Reshaping a nanobody against a Zoogloeaceae cupin

A phenylalanine sits on a loop of the target, a cupin from Zoogloeaceae, and the starting nanobody gathers several side chains around its ring. All structures and outcomes here are computed predictions, with no experiment behind them.

Target sequence: MQGNLYAVEPAIRVEEAFSTLFANPVCRVERIVSFGHASPPGFWYEQDEDEWVVLLVGSAALAFADGRVLDLCAGDWTSLPARCRHRVESVSDDALWLAVHCRADEA

Starting nanobody: QVQLQESGGGLVEAGGSLRLSCLGSGLFSSRSQFGWFRQAPGKEREFVASIFWSSGSTNYADSVKGRFTISRDNAKNTVYLQMSSLKPEDTAVYYCAGARGYLPDVWGQGTQVTVSS

Modelled complex:
Amino acid sequence: MQGNLYAVEPAIRVEEAFSTLFANPVCRVERIVSFGHASPPGFWYEQDEDEWVVLLVGSAALAFADGRVLDLCAGDWTSLPARCRHRVESVSDDALWLAVHCRADEA
Amino acid sequence: QVQLQESGGGLVEAGGSLRLSCLGSGLFSSRSQFGWFRQAPGKEREFVASIFWSSGSTNYADSVKGRFTISRDNAKNTVYLQMSSLKPEDTAVYYCAGARGYLPDVWGQGTQVTVSS
Repeated sequence: MQGNLYAVEPAIRVEEAFSTLFANPVCRVERIVSFGHASPPGFWYEQDEDEWVVLLVGSAALAFADGRVLDLCAGDWTSLPARCRHRVESVSDDALWLAVHCRADEA
Repeated sequence: QVQLQESGGGLVEAGGSLRLSCLGSGLFSSRSQFGWFRQAPGKEREFVASIFWSSGSTNYADSVKGRFTISRDNAKNTVYLQMSSLKPEDTAVYYCAGARGYLPDVWGQGTQVTVSS
């Protein structure tokens, strides 16, 4: 199986678009396309998996529960450990992300 | 397709309680979290509460902390909002929502809650 990350089909929704590129029981690789919409005020995201994410196109700002804001431009990446509560403060209408999710150690 | 249907709204006196239910159908588990938003006349829709489906971890708007409790029943594909100590300010249409990522992407049609003073 092969593909091109930049070959984005025309969007017909105003939310986010997710494409699973690879998955097995312990990890998953996704492409995410954002359409300019920030997380609703007070709405947070967290997951049980460790995440590594890179912004390939566009710009974004991630806000964390501790008040920190991380600004990202194309080529920037960050790690988001399991249960790291964060939200999208801002995102461009053309943002393209590649995310890797890996099962966290629960010891 | 995921479809959400709210129930349990109605008219209640200030200080009273209501329990809202949100029944999901379709690929309900394809979303990572579910929650409640509300919209009063002339105001923007605002976040109320959410619950992560797998872990049960919860989040609440400051205006409802200590008064509202969100819960879920995985076997019944149902999310609940227990509302207590209701105030006239809680009057709104309450919407159930689901999200895969950073944004809600599936919504119910809403249920009216009216709190009389």

Numbering runs sequentially along each chain, without an antibody scheme. Changed residues are always the nanobody's, and the residues they touch are the target's.

Round 1 tries Q33->K and T58->E on the starting design. Q33, in CDR1, rests on target F43 and hydrogen-bonds to the W44 backbone, while T58, in CDR2, grazes R85. The pair is expected to hurt badly. No reliable pose emerges, perhaps because a charge is poorly accommodated beside F43.

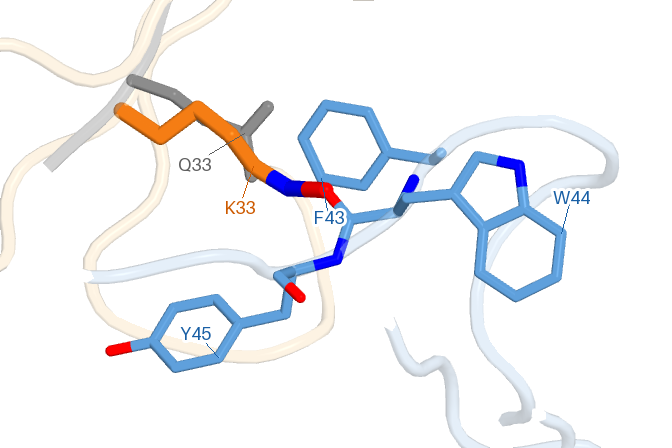
Q33->K, with the old side chain gray, the new one orange, and target F43, W44 and Y45 blue. The close-ups each come from a single predicted structure, whose polar contacts are dashed; the text follows the consensus of the predictions, so the two can differ.

Round 2 makes S54->R and S55->F in CDR2, where S54 hydrogen-bonds to target D48 and S55 only brushes it. These changes are expected to help, and they join the running best. R54 forms a salt bridge with D48, and F55 lies against E46, Q47, D48 and R83. Charge pairing and extra buried surface may both contribute.

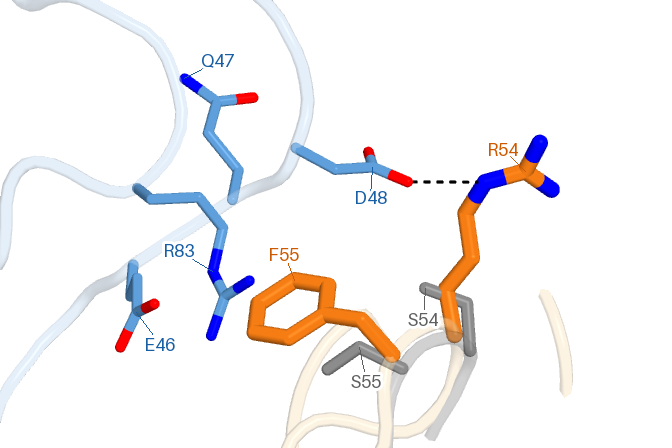
S54->R and S55->F beside target E46, Q47, D48 and R83.

Round 3 combines Q33->L, F52->M, G101->K and D105->T. Q33 meets target F43 and W44, and F52 of CDR2 covers Y45 and E46. In CDR3, G101 makes only glancing contacts and D105 leans on E15. The set is expected to help and is carried forward.

The pose shifts. L33 lines the aromatic run of F43, W44 and Y45, M52 keeps its predecessor's partners, and T105 meets P40. K101 lies along Y45 and H86, hydrogen-bonds to Q47 and H86, and forms a salt bridge with E51. Lysine plausibly fills space that glycine leaves empty while bringing a charge to an acid, but no single change can take the credit.

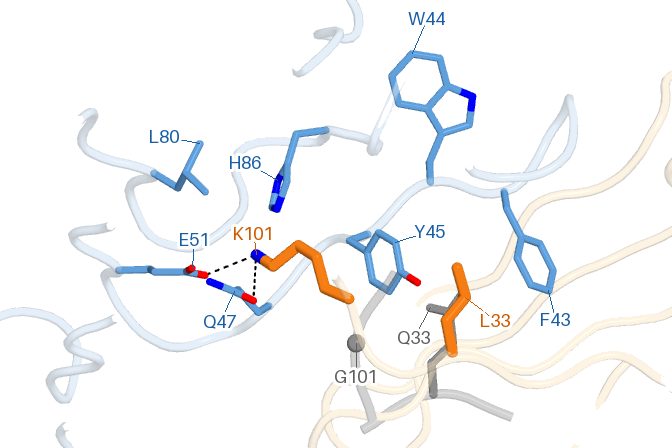
G101->K and Q33->L among target F43, W44, Y45, Q47, E51 and H86.

Round 4 alters CDR1 with R31->L, S32->D and F34->M. R31 pairs with target E30 but presses against the positive R28, S32 has no steady partner, and F34 skims F43. Together they are expected to help, so this becomes the running best. L31 holds no lasting contact, D32 rests on Y45, and M34 still skims F43. Relief of repulsion at position 31 may matter, yet nanobody R54 loses its salt bridge and approaches R28 itself, so the contacts explain the gain only partly.

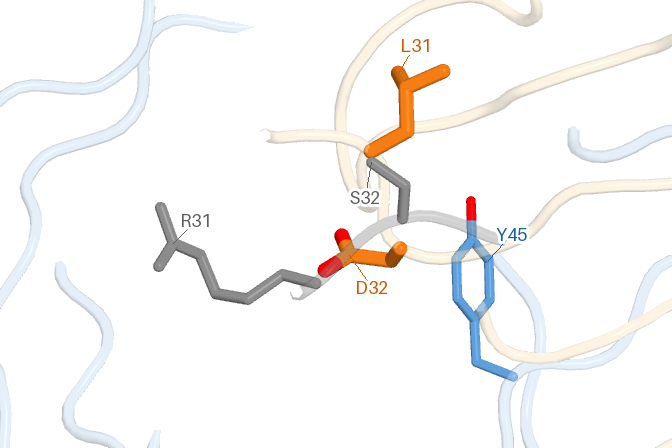
R31->L and S32->D near target Y45, with the old binder laid onto the new pose.

Round 5 brings M52->H, R54->W, S57->K and Y102->M. M52 spans target Y45 to Q47, R54 is near R28, and S57 hydrogen-bonds to the E46 backbone. Y102, in CDR3, sits against I32 and W97 and hydrogen-bonds to E51. The combination is expected to hurt greatly. K57 touches E46, but H52 and W54 offer little, and M102 keeps W97 without I32 or E51. Thinner packing and lost hydrogen bonds are likely causes.

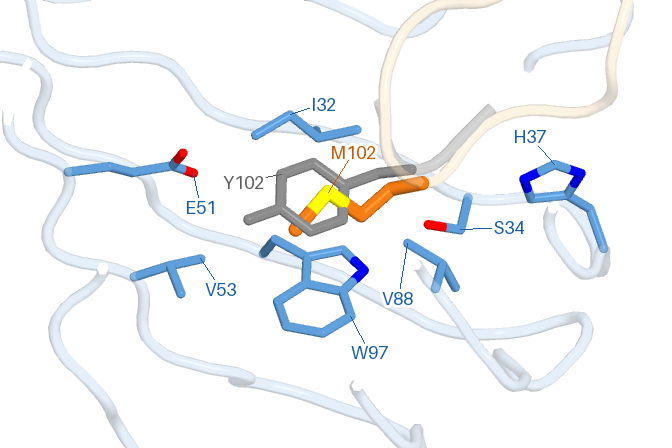
Y102->M with target I32, S34, E51 and W97.

Round 6 tests L33->F, Y102->G and L103->F. L33 lines the target's aromatic run, Y102 meets I32, W97 and E51, and L103 nestles against A17, F18 and F35. This is expected to hurt severely. The nanobody cannot be placed with confidence, possibly because one ring is removed while two others crowd spaces fitted to leucine.

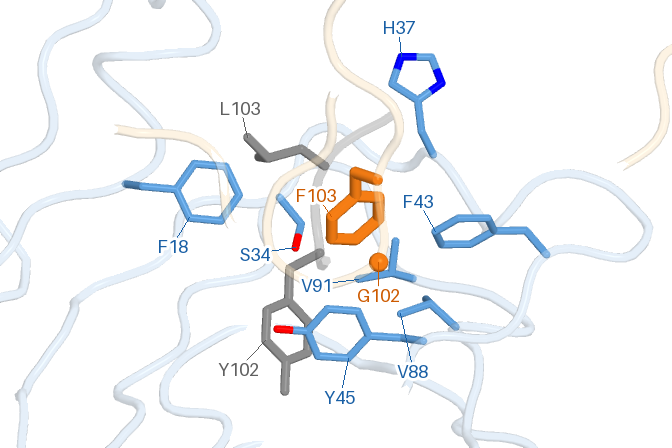
L103->F and Y102->G with target F18, S34, H37 and Y45.

Round 7 introduces F55->Y, R100->Y, Y102->R and T105->R. F55 covers target Q47 to E49, and R100 of CDR3 rests on F18 and pairs with E30. Y102 bonds to E51, and T105 touches P40. The changes are expected to hurt a great deal. In a shifted pose, R102 and R105 gain salt bridges to E51 and E15, but Y100 has only a hydrogen bond to E30, and Y55 retains just D48. New salt bridges apparently cannot repay the disruption.

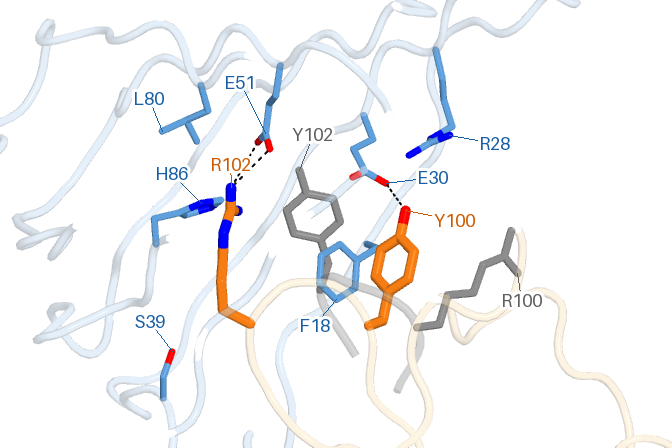
Y102->R and R100->Y near target F18, E30, E51 and H86, with the old binder laid onto the new pose.

Round 8 pairs M52->R with A97->G. M52 lies along target Y45 to Q47, and A97 of CDR3 touches F43. Expect these to hurt considerably. R52 holds only E46, G97 scarcely reaches F43, and nanobody F55 slips off Q47 and E49, suggesting a looser fit along this loop.

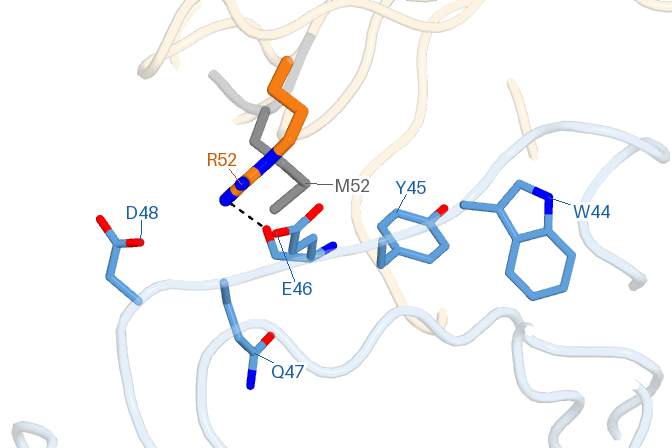
M52->R beside target Y45, E46 and Q47.

Round 9 applies M34->F, Y102->E, L103->T and P104->T. M34 grazes target F43, Y102 bonds to E51, L103 meets A17, F18 and F35, and P104 rests on F35 and H37. The set is expected to hurt sharply. E102 keeps its packing but puts a negative charge beside E51, T103 loses F18, and T104 moves to V14. Repulsion and reduced nonpolar contact probably outweigh the new bonds from T103 to the target backbone.

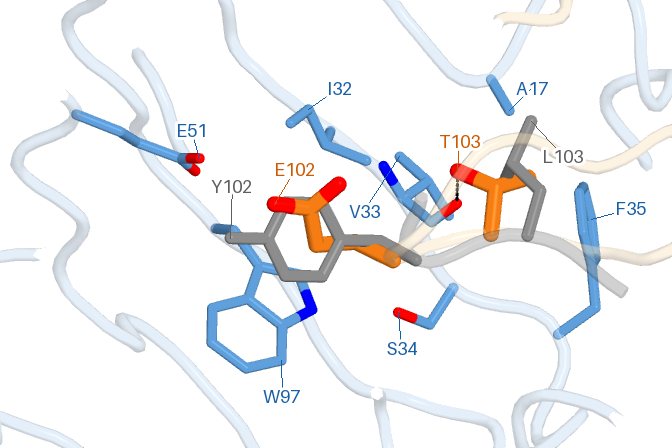
Y102->E and L103->T with target A17, I32, F35, E51 and W97.

Round 10 makes L33->Y and K101->D, where L33 lines target F43 to Y45 and K101 pairs with E51. These are expected to hurt heavily. Y33 trades W44 for E46, and D101 still reaches Y45 and H86 but faces E51 with a like charge. The charge reversal is a natural suspect, though it is not tested alone.

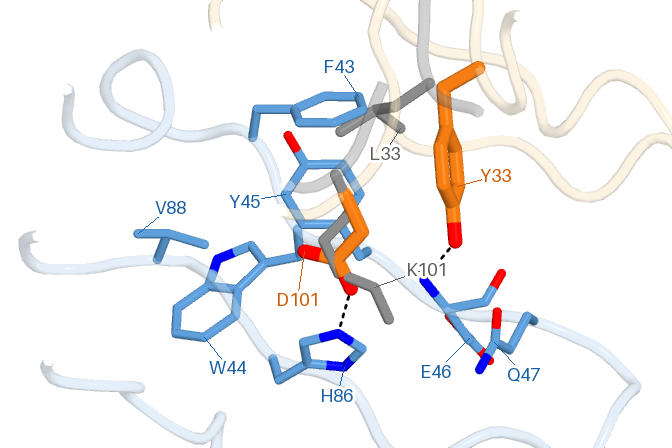
K101->D and L33->Y among target F43, Y45, E46 and H86.

Round 11 tries S57->L and Y102->G. S57 bonds to the target's E46 backbone, and Y102 contacts I32, W97 and E51. The pair is expected to hurt, though less than the previous round. G102 keeps only its backbone bond to S34, while L57 exchanges its hydrogen bond for packing against E46, Q47 and R83, which may soften the loss of the ring.

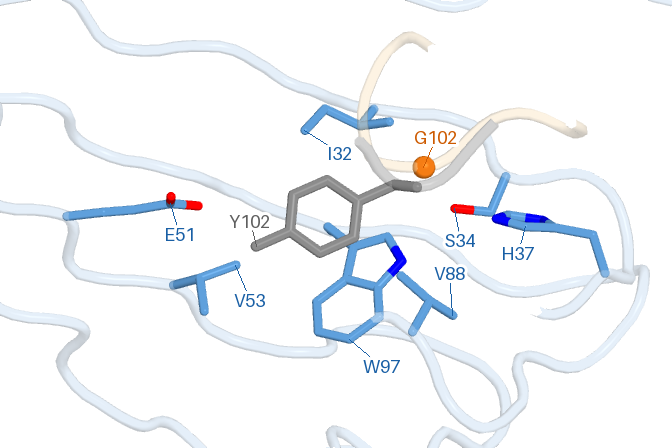
Y102->G with target I32, S34, E51 and W97.

Round 12 combines G35->L and R100->F. G35, in CDR1, is at the edge of target F43, and R100 engages F18 and E30. The changes are expected to hurt badly. F100 touches V14 and F18 but cannot form the salt bridge. L35 reaches F43 as nanobody F37 loses it, so added bulk may displace existing packing.

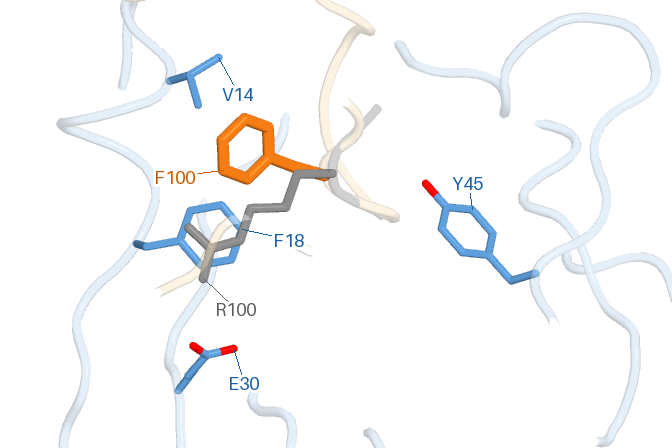
R100->F near target V14, F18, E30 and Y45.

Round 13 tests G35->I, S50->D, R100->S and K101->L. G35 borders target F43 and S50 of CDR2 rests on it, while R100 and K101 pair with E30 and E51. This is expected to hurt greatly, and it yields no dependable pose. Removing both positive charges could be responsible, as could bulk and charge beside F43.

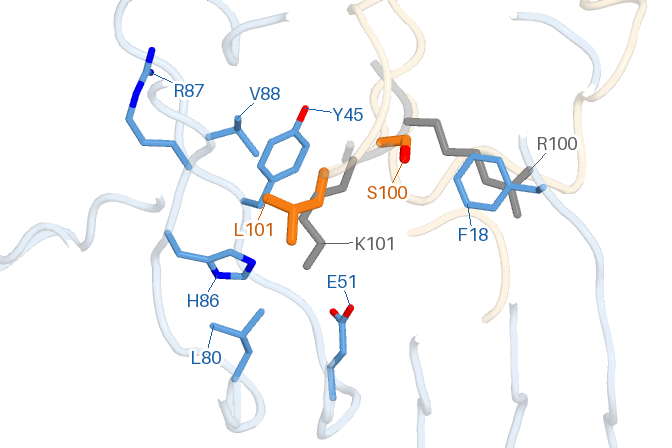
K101->L and R100->S with target F18, Y45, E51 and H86.

Round 14 introduces R100->V and Y102->D, replacing partners of target F18 and E30, and of I32, W97 and E51. Expect the pair to hurt severely. The pose is uncertain, but a shorter-reaching, more negative CDR3 seems ill suited to these target acids.

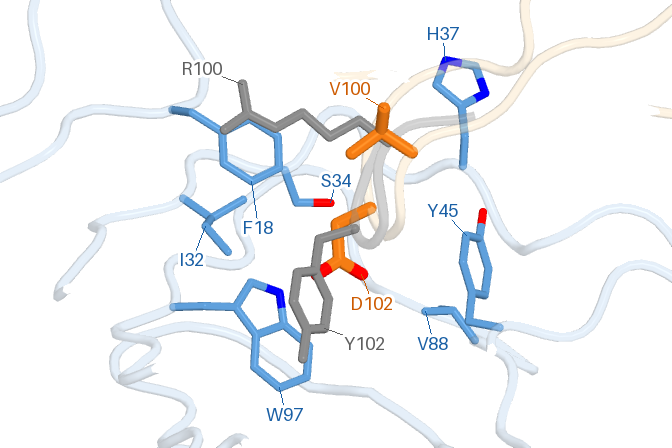
Y102->D and R100->V with target F18, I32, S34 and W97.

Round 15 applies D32->F, S50->L, M52->R and R54->W. D32 and M52 touch target Y45, S50 touches F43, and R54 lies near R28. Together they are expected to hurt a great deal. No trustworthy pose is available to explain why, although several enlarged side chains may overcrowd the interface.

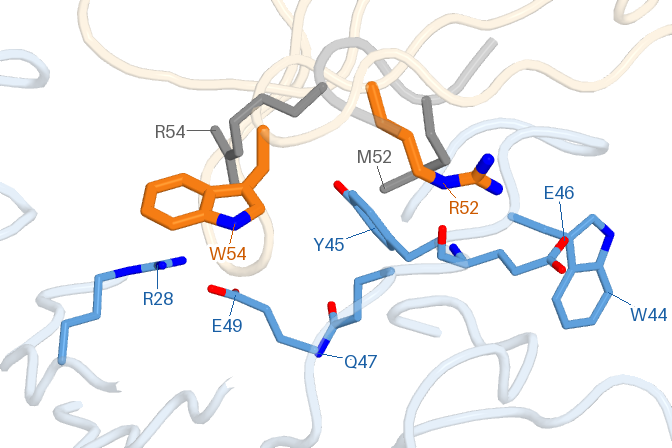
M52->R and R54->W near target R28, Y45, E46 and Q47.

Round 16 makes R100->P and P104->L. R100 engages target F18 and E30, and P104 sits on F35 and H37. These are expected to hurt sharply. P100 keeps F18 without the salt bridge, and L104 only brushes G36 and H37. Moving a proline may also distort CDR3.

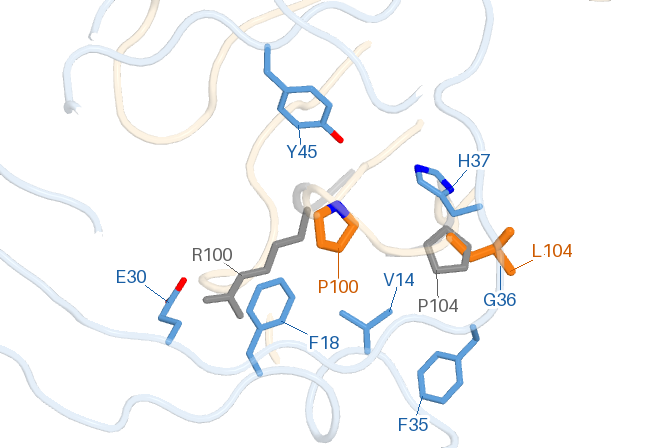
R100->P and P104->L with target F18, E30, F35 and H37.

The best design overall comes from round 4 and is predicted to bind far better than the start. It carries R31->L, S32->D, Q33->L, F34->M, F52->M, S54->R, S55->F, G101->K and D105->T.

Final nanobody: QVQLQESGGGLVEAGGSLRLSCLGSGLFSSLDLMGWFRQAPGKEREFVASIMWRFGSTNYADSVKGRFTISRDNAKNTVYLQMSSLKPEDTAVYYCAGARKYLPTVWGQGTQVTVSS

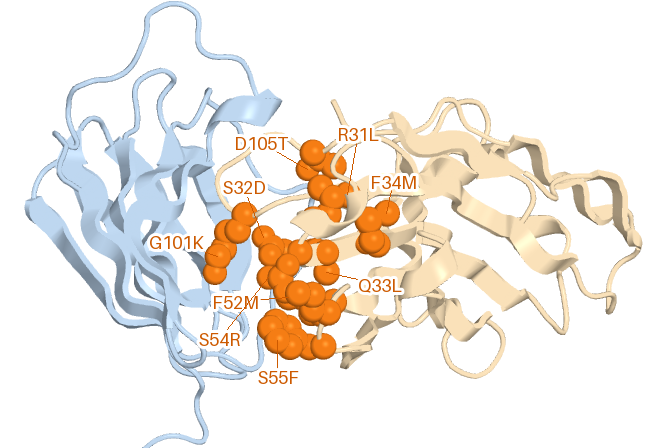
The final complex, with the target pale blue, the binder pale orange, and side chains that differ from the start as orange spheres.

The predictions favor a binder that surrounds target F43 with snug, uncharged side chains: leucine at nanobody position 33, framework phenylalanines at 37 and 47, and small residues at 35, 50, 97 and 99. Methionine at 52 and phenylalanine at 55 extend that cover along target Y45 to E49. In CDR3, they favor long positive side chains at 100 and 101 for target E30 and E51, and a tyrosine at 102 that both packs and hydrogen-bonds, followed by nonpolar L103 and P104. Since changes come in groups, these preferences are inferences. The things to avoid appear to be acids facing E51, loss of the E30 salt bridge, removal of the ring at 102, and extra bulk or charge around F43.